Fitting an antibody to a Nocardia DUF5753 domain

A surface that mixes nonpolar strands with polar loops poses two chemical problems at once. A binder must cover leucines and aromatic rings closely while supplying partners for the charges and backbone groups it takes out of water. Here that surface belonged to a DUF5753 domain-containing protein from Nocardia, and the binder was an antibody Fv.

Target sequence: MATNAVDVREYPLLGGQTAYAVTRGTHTILVTPPSRISSPTHWEIWRLRSSCTLARARTAAEGIEHAHAILTR

Starting antibody: VH: EVQLVQSGAEVKKPGESLKISCKGSGYIFRIYYIGWVRQMPGKGLEWMGIIDPNKSITRYSPSFQGQVTISADKSISTAYLQWSSLKASDTAMYYCARITRWVLAMDFWGQGTLVTVSS VL: DIQMTQSPSSLSASVGDRVTITCRASQSISNYLNWYQQKPGKAPKLLIYAASSLYSGVPSRFSGSGSGTDFTLTISSLQPEDFATYYCQQDYNLPFTFGQGTKVEVK

The predicted pose of the binder on its target:
Amino acid sequence: MATNAVDVREYPLLGGQTAYAVTRGTHTILVTPPSRISSPTHWEIWRLRSSCTLARARTAAEGIEHAHAILTR
Amino acid sequence: EVQLVQSGAEVKKPGESLKISCKGSGYIFRIYYIGWVRQMPGKGLEWMGIIDPNKSITRYSPSFQGQVTISADKSISTAYLQWSSLKASDTAMYYCARITRWVLAMDFWGQGTLVTVSS
Amino acid sequence: DIQMTQSPSSLSASVGDRVTITCRASQSISNYLNWYQQKPGKAPKLLIYAASSLYSGVPSRFSGSGSGTDFTLTISSLQPEDFATYYCQQDYNLPFTFGQGTKVEVK
């Protein structure tokens, strides 16, 4: 049986921000906080090996929920 | 361990093209920006520009806009700085550095690439 | 562009001295100011970010203060390894300009 466990790993950034890596098996989705140059108003959800944003979120918790939903569909 | 490894020193003539590289390892490359800094011989630090390597969004200092191209290949965790036609005044040390997302400090730096442009 | 002016351009000091370097911005930058140390032949290293936050691994003898336009880096008791050039940099608005540097030399 393949594992259904979802793991959330934290990556602290300067200024009190945190990025998250949400992993199930070999699939990893990044949940990244707002950034001043490219995405100042929202969290972004994207696959580790992809060039496009899967979803946007207002909070870390919402972003992690999006990542979890994607990995478990 | 975090590393930013830059390509080796270059000796070029005016009018030649050049592309130097900065390869990141030991961290998740795509969650940081990469910035480039020039230091002319005996001079201070000059901010050149910044790239979001995940989105390929760049911003340049006005002094360098149109003079260099900043790019990245996120599949190999590498950022680039390139000139289409070097000038003698481009002789300098060039540093890359990683930059966090909201606090835009350069928290880890490459070792530098010395570029010498002379006839 | 925001101009960053450091004072002094150089100073001579002895081990054990309290060293103060100032940085002035041409407009308010809130606390969006970073400090770097550079030794000859080496890449710069981050010391202080957000005006007063000490970067991981930096000795506690380094401190930063200020907000708005006037900022200060202080070394409470200079050590032999602290002879270097120090740069401030604003990250408030593009382009994220550096000060011209302050060289701290052996007296």

Structures and outcomes alike were obtained by computation, and none was tested by experiment. The prefixes H: and L: mark the heavy and light chains, target residues have no prefix, and numbering is sequential along each chain. Each round was compared with the template, the best design up to that point.

Round 1 combined H:L104I in CDR-H3 with the framework replacement L:Y49L, and was predicted to destabilize the complex. H:L104 had lain against R36 and I37, whereas isoleucine, which branches nearer the backbone, reached only R36. L:L49 still touched L14, as the tyrosine had. CDR-H1 contacts also shifted, and neither replacement could be blamed alone.

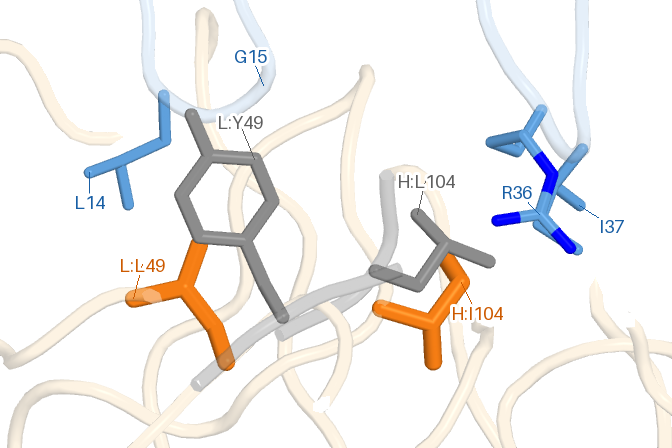
H:L104I and L:Y49L near L14, G15, R36 and I37, with old side chains gray, new ones orange and target residues blue. These views use one predicted model apiece and draw its polar contacts as dashes; the text goes by what most predictions agree on, which may be fewer bonds.

Round 2, H:I31R in CDR-H1 with H:L104G, scored far below the template. No reliable binding arrangement emerged. The isoleucine had rested on T32, where a long cation may have fitted poorly, while glycine removed the side chain covering R36 and I37.

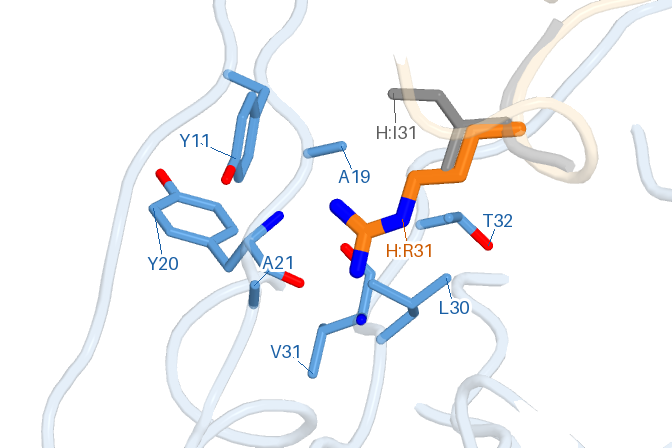
H:I31R laid onto the template's pose, near Y11, A19, A21, L30 and T32.

In round 3, H:V103D with H:L104G was predicted to be very harmful. Again the antibody could not be placed with confidence. Aspartate put a charge where valine had touched L14, but the glycine shared with round 2 suggested, without proving, that the leucine mattered.

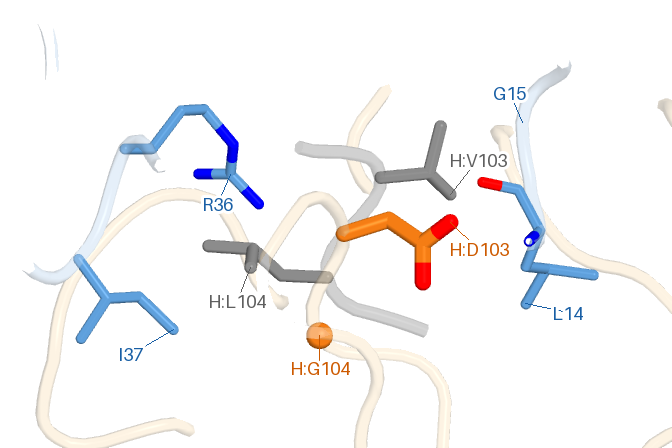
H:V103D and H:L104G near L14, G15, R36 and I37.

Round 4 tested H:T100D in CDR-H3, which scored below the template. Aspartate kept threonine's contact with L14 and added a hydrogen bond to its backbone. Next door, however, H:R101 lost L13 and P33 while gaining a bond to S38, a rearrangement that may have cost more than it returned.

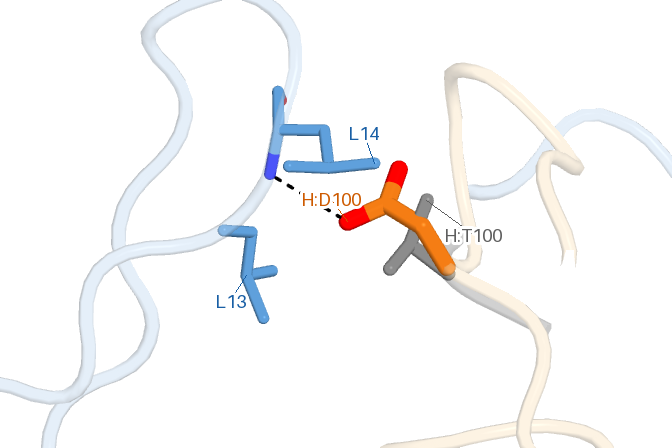
H:T100D beside L13 and L14.

H:R30W, in round 5, was predicted to destabilize the complex. This CDR-H1 arginine had touched L48 and hydrogen-bonded to the backbone of R47, L48 and S50. Tryptophan lay against W46, L48 and R49 but made none of those bonds, suggesting that bulk was a poor substitute for a polar partner there.

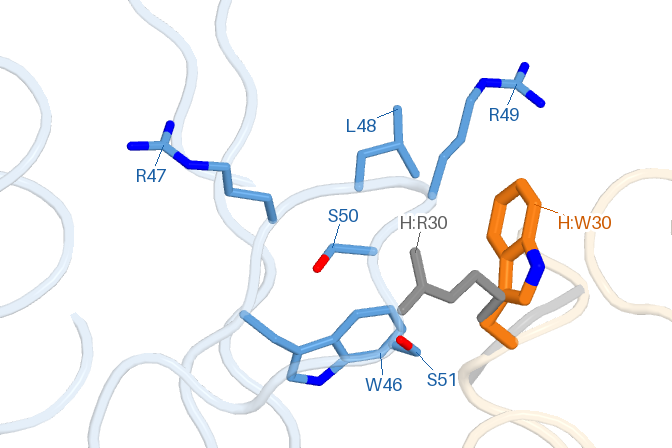
H:R30W beside the stretch from W46 to S51.

Round 6 introduced H:V103L, and the prediction was that it was harmful. Valine had packed against L14, but the longer leucine met G15 instead. Trading a nonpolar side chain for a neighbor that has none probably weakened the packing.

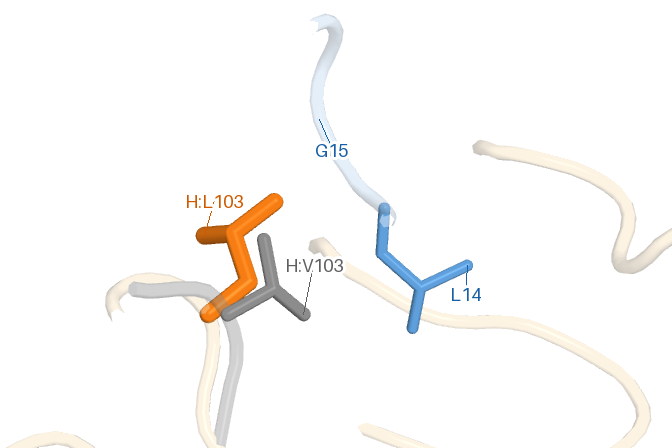
H:V103L near L14 and G15.

L:Y55V in CDR-L2, the replacement of round 7, scored about level with the template and was not kept. The tyrosine had reached L14, and valine made no lasting contact. That contact seemed dispensable, perhaps because other binder residues also surrounded L14.

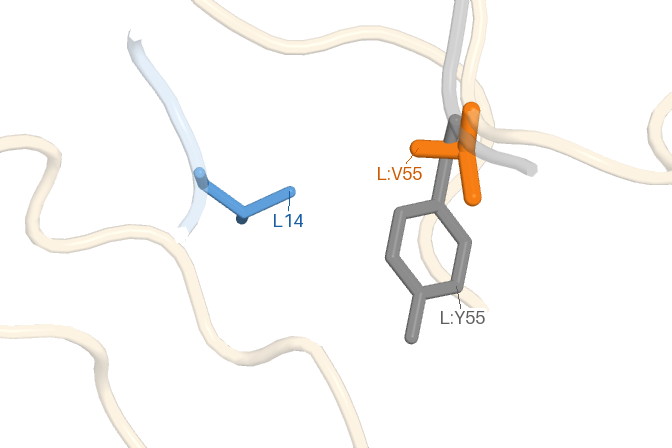
L:Y55V near L14.

With H:T100H, round 8 scored far below the template. The model gave no dependable pose, and hence no new contacts to inspect. An imidazole ring may have been too large for the space threonine had occupied against L14.

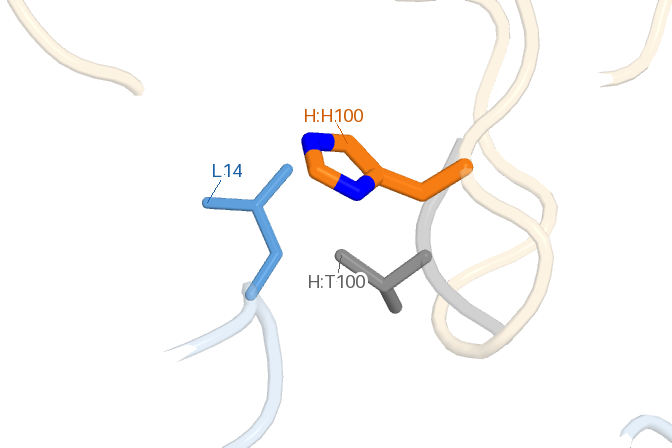
H:T100H beside L14.

Round 9 paired H:N54H in CDR-H2 with L:S30R in CDR-L1 and was predicted to stabilize the complex. Histidine preserved asparagine's contact with W46 and added S51, as might suit a polar ring lying between a tryptophan and a serine. Light-chain position 30 made no steady contact before or after. Histidine was thus the likelier contributor, although it was not tested alone. Both replacements entered the template.

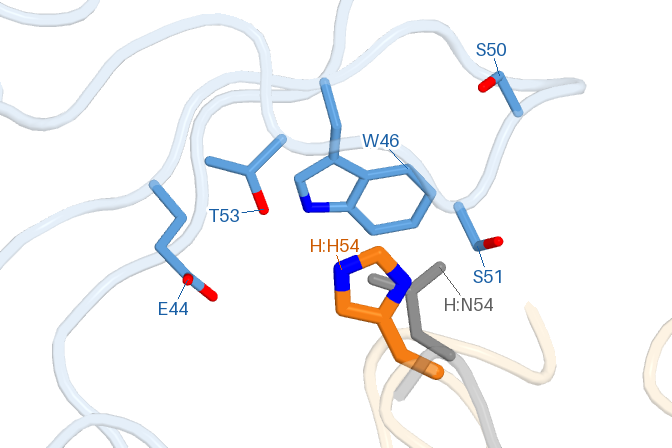
H:N54H near E44, W46, S50, S51 and T53.

In round 10, H:W102G in CDR-H3 and L:L94F in CDR-L3 were together predicted to be harmful. Tryptophan had spread across P34, S35, R36 and P40, whereas glycine only grazed L14, Q17 and R36. Phenylalanine gained a contact with I37 that leucine had lacked, but this probably could not repay the loss of the broad indole face.

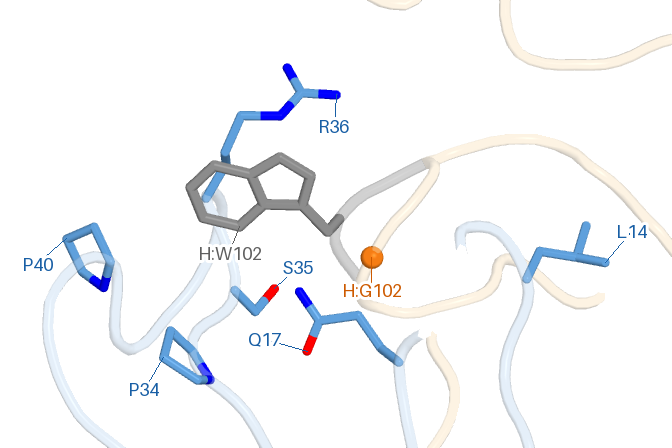
H:W102G near L14, Q17, P34, S35, R36 and P40.

Round 11 made the charge reversal H:R30E, which scored above the template. In that template the arginine had touched W46 and bonded to the L48 backbone. Glutamate packed against W46 and L48, hydrogen-bonded to the R49 backbone and formed a salt bridge with R49. Unlike tryptophan, it offered both hydrogen bonding and a complementary charge, a plausible source of the gain. It was carried forward.

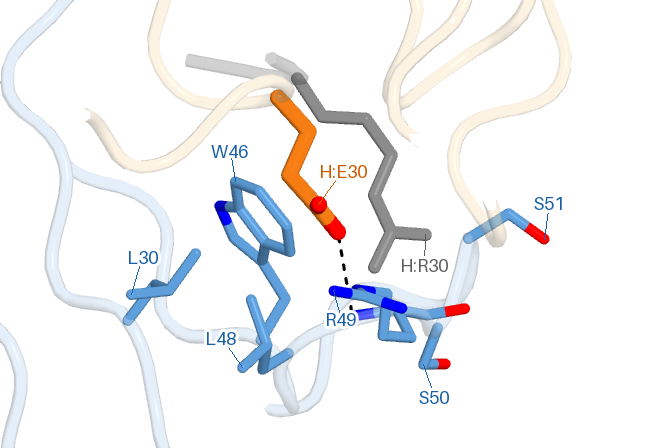
H:R30E near W46, L48, R49, S50 and S51.

The CDR-H2 replacement H:P53L, in round 12, was predicted to be helpful and joined the template. Neither proline nor leucine had a steady target contact. Elsewhere, the backbones of H:R101 and H:W102 gained hydrogen bonds to S35 and Q17, while H:Y33 lost its bonds to the backbone of I37 and S38. Removing proline's constraint may have let the loops resettle, but the contacts gave no clear explanation.

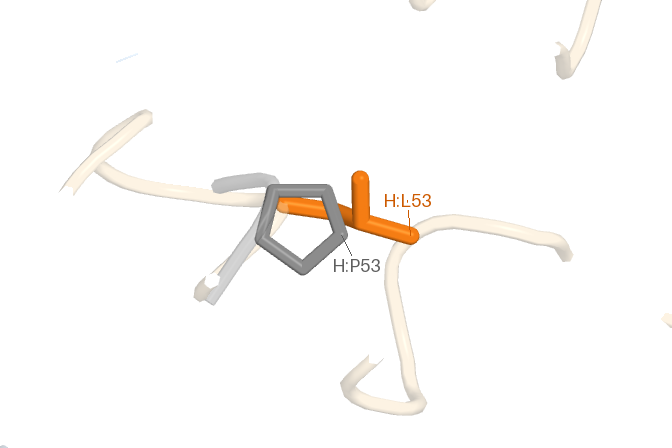
H:P53L, with no target residue close enough to be drawn.

Round 13 brought H:R59H in CDR-H2, which was predicted to be harmless but no improvement, so the template stood. Both side chains merely brushed I37, consistent with a position at the rim of the interface.

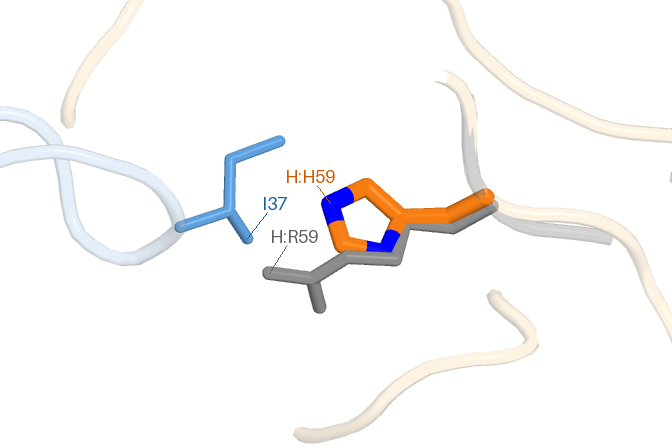
H:R59H near I37.

In round 14, H:T100D together with H:V103E was predicted to stabilize the complex. Aspartate again bonded to the L14 backbone and now touched L13 as well as L14. Glutamate kept valine's contact with L14, presumably through its methylene groups, and added G15, while L:Y49 gained a bond to the G15 backbone. Because H:T100D alone had scored below an earlier template, its value apparently depended on the glutamate or on the intervening replacements. Both were retained.

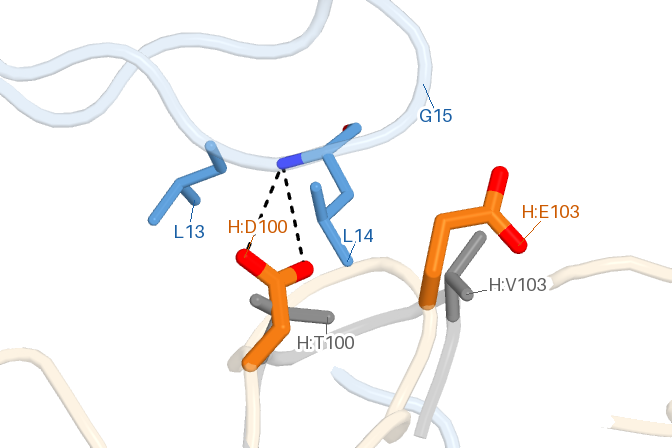
H:T100D and H:V103E near L13, L14 and G15.

Round 15 combined H:I28Y in CDR-H1 with H:R59W and scored below the template. Tyrosine kept isoleucine's contacts with Y11 and L30 and added A21 and L48. Tryptophan grazed I37, as arginine had, and also S38. The wider contact did not explain the decline, and neither replacement was adopted.

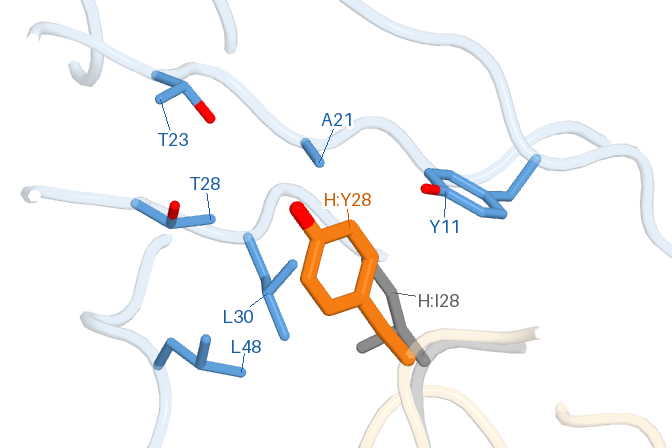
H:I28Y near Y11, A21, L30 and L48.

The best design was therefore that of round 14, which scored far above the start and had a confidently modelled interface. It carried H:R30E, H:P53L, H:N54H, H:T100D, H:V103E and L:S30R.

Final antibody: VH: EVQLVQSGAEVKKPGESLKISCKGSGYIFEIYYIGWVRQMPGKGLEWMGIIDLHKSITRYSPSFQGQVTISADKSISTAYLQWSSLKASDTAMYYCARIDRWELAMDFWGQGTLVTVSS VL: DIQMTQSPSSLSASVGDRVTITCRASQSIRNYLNWYQQKPGKAPKLLIYAASSLYSGVPSRFSGSGSGTDFTLTISSLQPEDFATYYCQQDYNLPFTFGQGTKVEVK

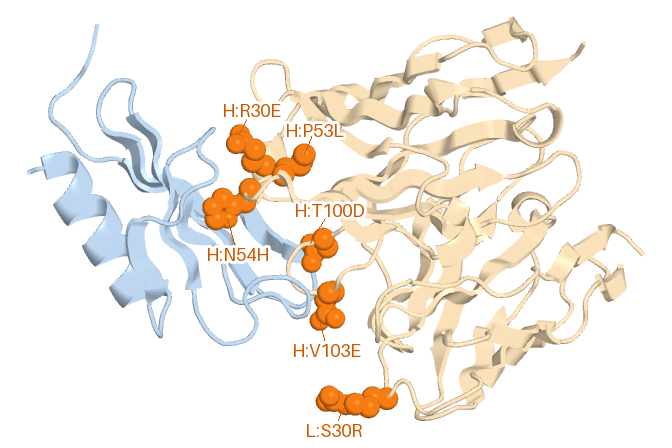
The whole final complex, with the target pale blue, the binder pale orange and side chains that differ from the start as orange spheres.

For this target, the predictions favored an acidic H:E30 facing R49 and a polar ring, H:H54, beside W46 and S51. Around L13, L14 and G15 they favored H:D100 and H:E103 as a pair, combining packing with a backbone hydrogen bond. They also supported keeping the large aromatic H:W102 over P33 and P34, and the nonpolar H:L104 against R36 and I37, although each was changed only alongside another residue. H:Y33 bonding to S35 and S38, and the salt bridges from H:K55 to E44 and L:D91 to R36, contributed to the modelled interface but were never varied. The predictions discouraged glycine at heavy-chain positions 102 and 104, histidine at 100, leucine at 103 and tryptophan at 30. Added bulk alone was no dependable route to better predicted binding.